The target is LRR-7030 from the gambiae species complex, possibly a single domain of the protein.

Target sequence: MATVSFAYNRLKTVDFCQWEQVTNLTFISFLSNELTSVPNCINRLTNLTAVSFMSNQLNSVTMDAFADMDNLTSLYLSYNNIRSITVHEGRYPKQLQQLFLRGNKHKCDNHLFGQPFCSVDIDFKPSSRTSDWSRNENALKRQLSIIV

Starting binder sequence: MTLEEAKERQKERKEEFPGKFFVIFKNNGDYMVGMLDSEEDVEFAREKYEAYKRGESSFYVDPELFEEFLEENE

Backbone model:
């Protein structure tokens, strides 16, 4: 229902732990800031369906930060400095359908489940079952912590 | 950003996008300029401001700056 953009603010850190839970926000953008970490307590914004950290300075991401965000379907992490994404069992946004990773610094090392992993967008939709990725969708969510 | 930087940024963004709403938010001792696309977004900010005035919550924006925002965007 409600959207907000904090694009181009030169933000280095953001902290939502002092925010009262905001049930109306469905999209928030931090496009083109200087964030080095995912904002603390962003998962208090439980109605978010999408959040963008595009063009920041993130080095690593732990999906725990988005745990319990049961409406989150899209996460934009493109054009950061991400070298690793960690996924702990049960500690991730369970409805996530798209993870945008283009333009990060992971190396395209060895194959993961027979697929090369590079800084690429990942689609978890069932209709994308024409590749090995679709056969390993749930396993891929668990294995994201070993990518990069 | 500082408050002075945020006020300058707010003016700059309003000139670029005169049909959008730009509100200054507090964030842990700093300020940031949020773009609000709709009256629903503005209503959210107003609800937080009214709760602050009643002593029921903190408010993320300087109250005087938010009052100025409301007057300018009637």
């Amino acid at each position: 229902m409600a959207t907000v953009s904090f694009a181009y603010n030169r933000l280095k850190t953001v902290d939502f732990c002092q925010w009262e839970q905001v049930t109306n926000l469905t999209f928030i953008s931090f496009l083109s800031n200087e964030l080095t970490s995912v904002p603390n307590c962003i998962n208090r914004l439980t109605n978010l369906t999408a959040v963008s950290f595009m063009s920041n300075q993130l080095n690593s991401v732990t999906m725990d930060a988005f745990a319990d965000m049961d409406n989150l379907t899209s996460l934009y992490l493109s054009y950061n400095n991400i070298r690793s994404i960690t996924v702990h069992e049960g500690r991730y946004p369970k409805q996530l359908q798209q993870l945008f990773l283009r333009g990060n610094k992971h190396k395209c090392d060895n194959h993961l489940f027979g697929q090369p992993f590079c800084s690429v967008d990942i689609d978890f939709k069932p209709s994308s079952r024409t590749s090995d990725w679709s056969r390993n969708e749930n396993a891929l969510k668990r294995q994201l912590s070993i990518i990069v | 950003m500082t408050l002075e930087e945020a006020k300058e940024r707010q003016k700059e963004r309003k000139e670029e996008f005169p049909g959008k709403f730009f509100v200054i938010f507090k964030n842990n001792g700093d300020y940031m300029v949020g773009m609000l696309d709709s009256e629903e977004d503005v209503e959210f900010a107003r609800e937080k401001y009214e709760a602050y005035k009643r002593g029921e919550s903190s408010f993320y924006v300087d109250p005087e700056l938010f009052e100025e925002f409301l007057e300018e965007n009637e």

All structures and changes in binding described here come from prediction, and none has been measured.

What happens when K26L replaces a lysine in the binder's first strand with leucine? The substitution is predicted to weaken binding. It trades a long, positively charged side chain for a greasy one, but neither version settles into a reliable position on the target, so there are no contacts to explain the loss. The starting design remains the template, the best design so far, on which the next step is built.

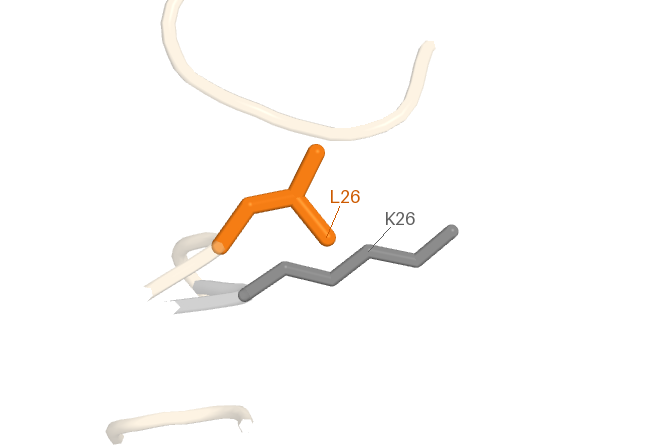
The K26L site, with no target residue near enough to draw; close-ups show the old side chain in gray, the new one in orange and target residues in blue. Throughout, dashed lines are the polar contacts of just the one model drawn; the text counts only contacts that most of the models share.

How does V33T, in the binder's second strand, affect the interaction? The modelled interaction gets weaker. Threonine keeps the branched shape of valine but swaps a methyl group for a hydroxyl, which usually needs a hydrogen-bond partner if buried. With the binder's placement uncertain before and after, that cost is only a possibility. Valine stays.

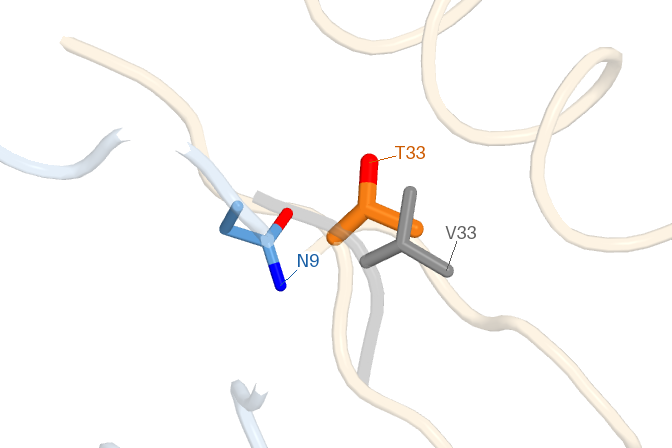
V33T, shown with target residue N9.

What comes of giving the neighboring glycine a side chain, with G34N? This is predicted to impair binding. Asparagine adds a polar amide where the second strand had only a hydrogen, and it restricts the backbone. No dependable binding arrangement emerges with either residue, and the template is unchanged.

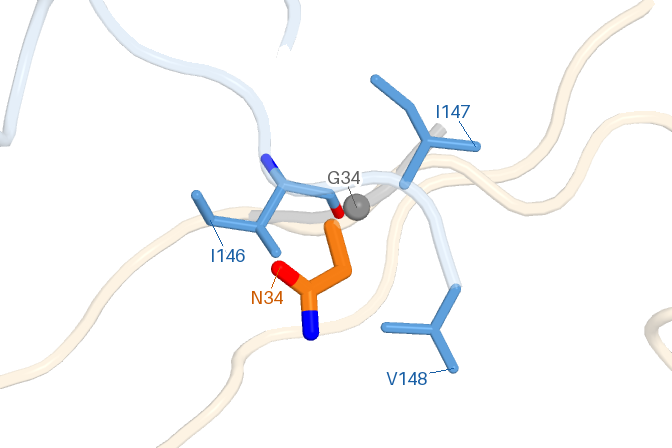
G34N with target residues I146, I147 and V148, the old binder overlaid on the new pose.

What does M32R do, in the same binder strand? Predicted binding weakens. Methionine and arginine are both long and flexible, but arginine ends in a charged group that is costly to take out of water. The position may prefer a nonpolar residue, although neither complex is defined well enough to show why. The substitution is dropped.

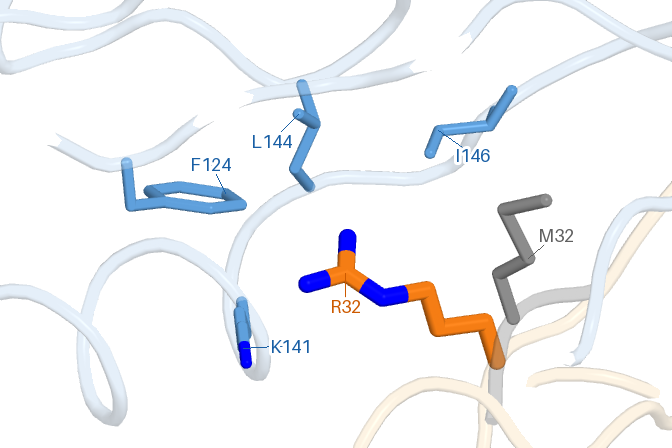
M32R with target residues F124, K141, L144 and I146, the old binder overlaid on the new pose.

How does the binder fare with N27F in its first strand? The step is predicted to weaken binding. A small amide that can give and accept hydrogen bonds becomes a large aromatic ring. The docking stays uncertain, so no particular contact can be blamed, and asparagine is kept.

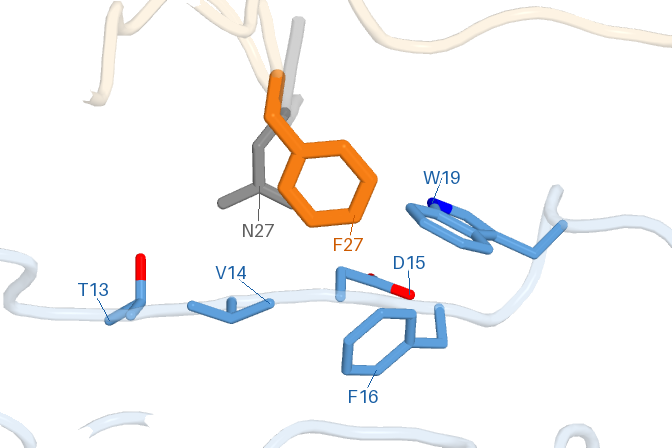
N27F, shown with target residues T13, V14, D15, F16 and W19.

What is the effect of F25L, also in the binder's first strand? The modelled interaction gets weaker. Leucine is still hydrophobic, but it is smaller than phenylalanine and has no flat ring. Size or shape may matter here, though neither design offers trustworthy contacts to confirm it. The template keeps F25.

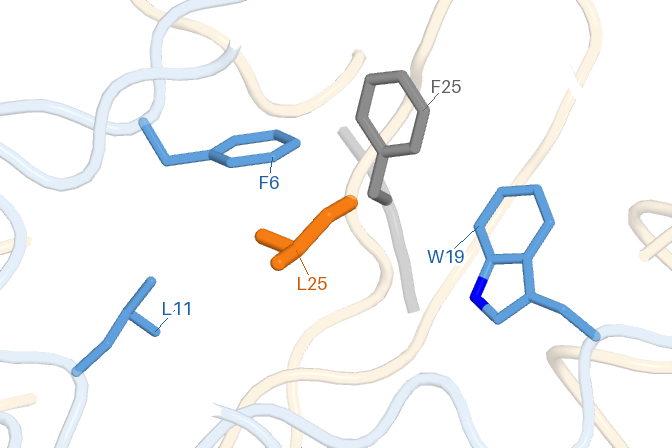
F25L, shown with target residues F6, L11 and W19.

What if binder position 27 takes a histidine, through N27H? This substitution is predicted to impair binding. Histidine can form hydrogen bonds, as phenylalanine cannot, yet both fare worse than asparagine. Polarity alone therefore seems insufficient, and the bulk of a ring may be unwelcome. The binder's placement is still unresolved, and the template stands.

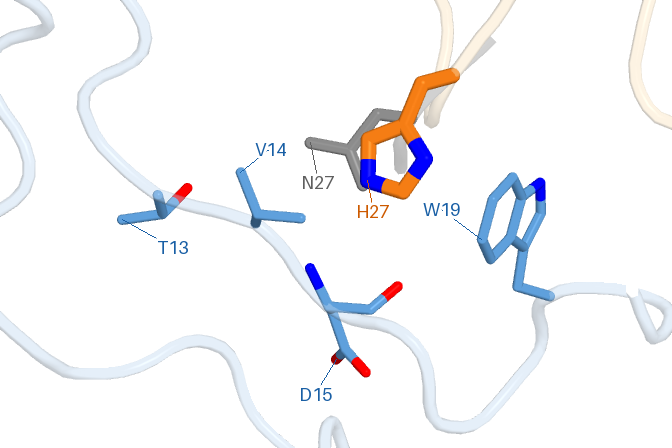
N27H, shown with target residues T13, V14, D15 and W19.

How does G34E, which puts an acid in the binder's second strand, turn out? Binding is predicted to weaken, again without a well-defined complex on either side of the change. Since neutral asparagine and charged glutamate both lose to glycine, one inference is that this position has little room for a side chain. Glycine remains.

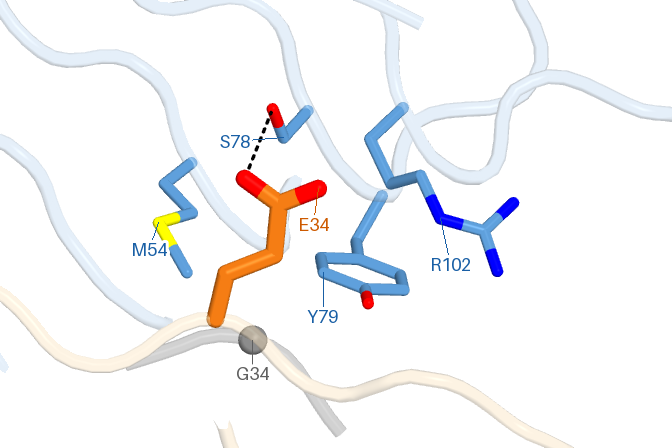
G34E with target residues M54, S78, Y79 and R102, the old binder overlaid on the new pose.

What follows from F25V in the binder's first strand? The modelled interaction weakens. Valine generally suits strands, but like leucine it offers less nonpolar surface than phenylalanine. Together the two results suggest a preference for the large ring, though the docking is too uncertain to show what it touches. The template is retained.

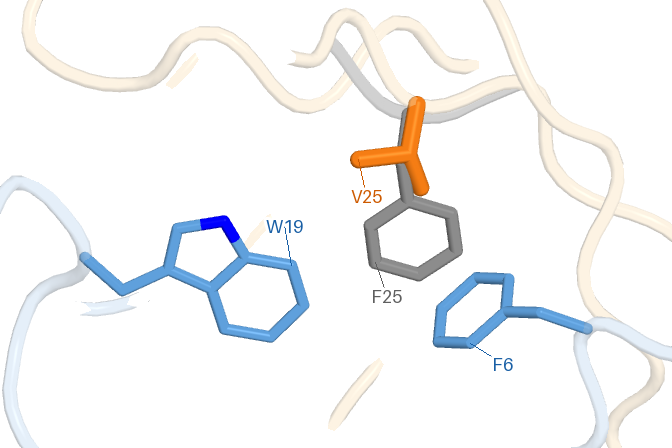
F25V, shown with target residues F6 and W19.

What does Y60T do in the binder's third strand? Predicted binding stays about the same. A large aromatic residue becomes a small polar one, and the binder lacks a dependable position in both cases. An unchanged result in such a poorly defined complex says little about what this position prefers. Tyrosine stays in the template.

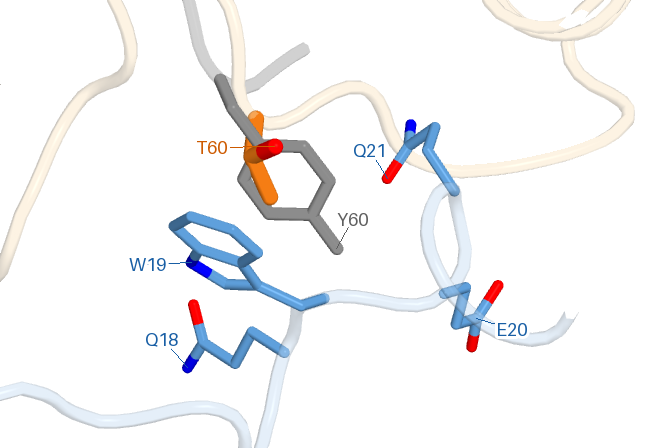
Y60T, shown with target residues Q18, W19, E20 and Q21.

How does the design respond to R13L, in the binder's first helix? The substitution is predicted to strengthen binding. The binder now takes up a defined position on the target, yet L13 itself makes no consistent contact there, so direct contacts do not explain the gain. Leucine suits helices and removes a positive charge, which might help the binder's fold or its approach to the target. The R13L design becomes the template.

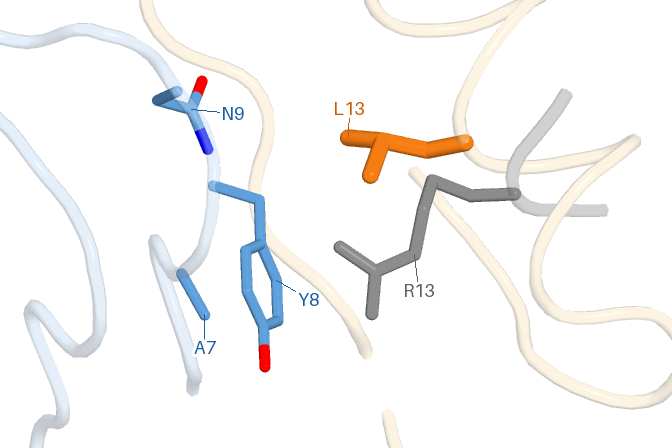
R13L, shown with target residues A7, Y8 and N9.

On this template, what does N27K do in the binder's first strand? It is predicted to impair binding severely. Binder N27 forms a hydrogen bond to the backbone of target D15, and with lysine the whole complex loses its defined arrangement. Lysine might seem a natural partner for an aspartate, but the existing bond is to the main chain, where reach and geometry count. Phenylalanine, histidine and lysine are all larger than asparagine, so a compact polar residue appears to fit best. N27 is kept.

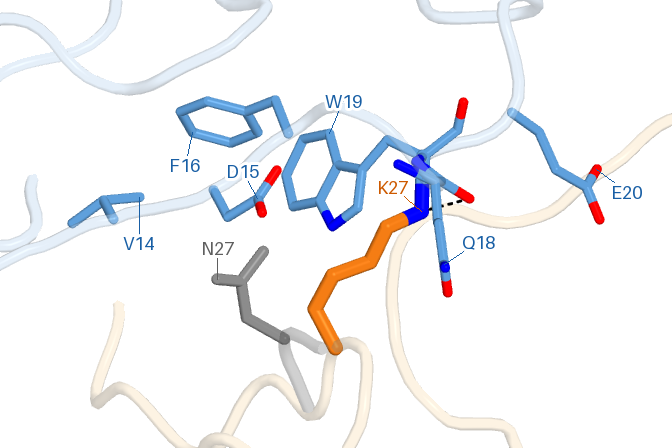
N27K, shown with target residues V14, D15, F16, Q18, W19 and E20.

What happens with M32V in the binder's second strand? The modelled interaction gets much weaker. In the template, binder M32 rests against target F6 and L11, both hydrophobic. With valine, the binder no longer docks reliably. Valine is nonpolar too, but its short, branched side chain probably cannot reach as far into this patch. The substitution is discarded.

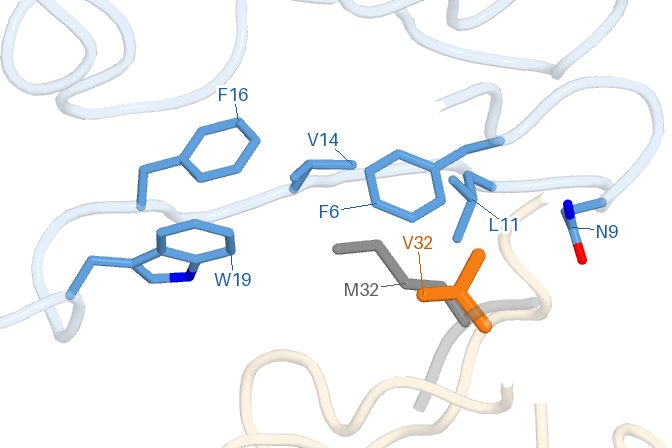
M32V, shown with target residues F6, N9, L11, V14, F16 and W19.

And how does M32F, with an aromatic ring at that binder position, compare with the template? A large loss of binding is predicted. The methionine's contacts with target F6 and L11 again give way to an uncertain complex. Arginine is charged, valine is short, and phenylalanine is wide and rigid, so the site seems to need methionine's combination of length, flexibility and nonpolar character. M32 stays.

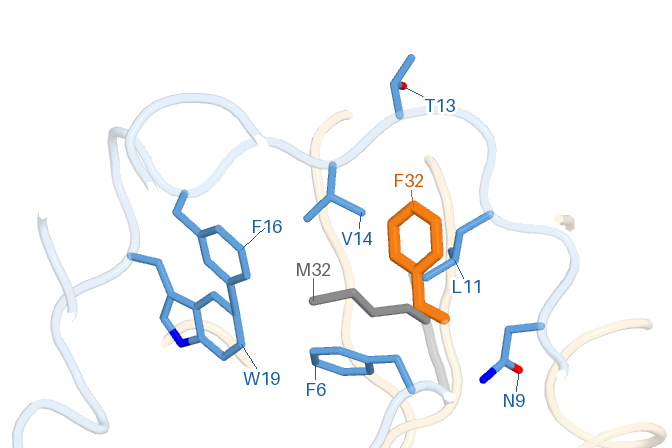
M32F, shown with target residues F6, N9, L11, T13, V14, F16 and W19.

What results from K48R, in the binder's second helix? This step is predicted to strengthen binding greatly. Lysine only grazes target N24, and arginine makes similarly slight contact with target E20 and V22. Elsewhere, binder L13 comes to lie against target Y8, and binder F59 against target F6.

Arginine keeps the positive charge but spreads it over a broader group, which could suit the acidic E20, although no salt bridge is seen. Its own contacts hardly account for so large a gain, which may instead come from better seating of the hydrophobic residues. K48R joins R13L in the template.

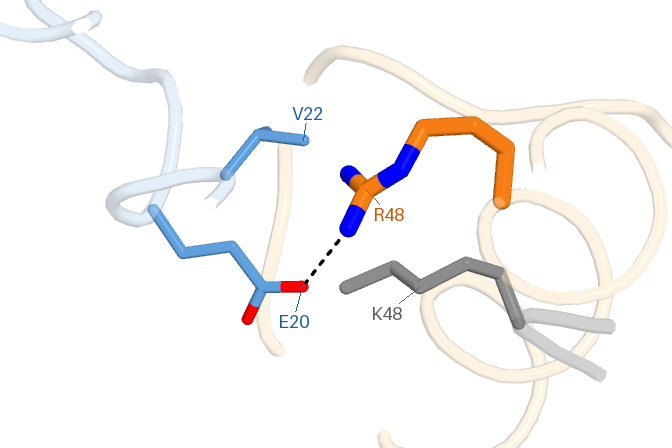
K48R with target residues E20 and V22, the old binder overlaid on the new pose.

What does D41Q do, in the same binder helix? It is predicted to improve binding. Aspartate lies against target T3 and forms hydrogen bonds to both its side chain and its backbone, while glutamine keeps the close contact without those bonds. The binder also shifts on the target. Binder M1 now meets target L11, binder R9 meets target R10, and binder M32 reaches target W19. In exchange, binder L36 leaves target V4 and binder F59 leaves target F6.

The longer, neutral side chain may let the binder settle into a better overall fit, so losing hydrogen bonds at one residue need not weaken a modelled interface. D41Q is carried into the template.

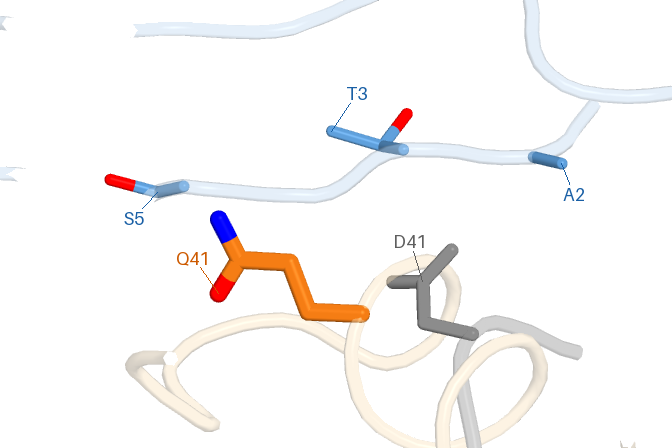
D41Q, shown with target residues A2, T3 and S5.

The best design overall carries R13L/D41Q/K48R. It is predicted to bind far more strongly than the starting design, and its interface is modelled with confidence.

Final binder sequence: MTLEEAKERQKELKEEFPGKFFVIFKNNGDYMVGMLDSEEQVEFARERYEAYKRGESSFYVDPELFEEFLEENE

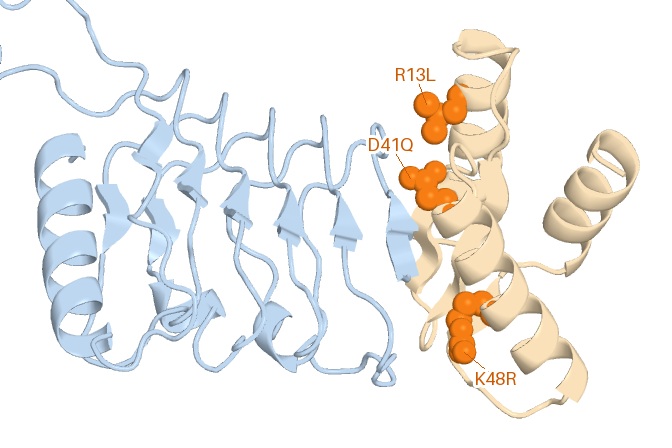
The whole final complex, with the target in pale blue, the binder in pale orange and the side chains that differ from the start as orange spheres.

The predictions favor a binder that covers the hydrophobic residues near the target's N-terminus. Binder M32 lies against target F6, L11 and W19, and binder F25 against target V4 and F6. Binder F44 covers target A2, V4, V22 and L25, while binder F59 covers target W19 and V22. Target Y8 is met by binder L13, F17 and M35. Of the residues tried, flexible methionine is preferred at position 32, the aromatic ring at 25 and leucine at 13. The other side chains in this group were never varied, so their importance is inferred from the structure alone.

Polar contacts appear to hold this surface in register. Binder M35 pairs backbone to backbone with target S5, the backbone of binder V33 bonds to target N9, and binder R9 bonds to the backbone of target Y8. Binder S57, S58 and the backbone of F59 form hydrogen bonds with target E20. Binder E12 makes a salt bridge with target R10, which may offset the like charge of binder R9 nearby.

Around these contacts, the predictions favor neutral glutamine at binder position 41 against target T3, arginine at 48, and compact asparagine at 27, which ends up against target W19. They argue against larger residues at 27 and charged, short or rigid ones at 32. With less structural support, they also argue against shrinking binder F25, adding a polar side chain at G34, making V33 polar or replacing K26 with leucine.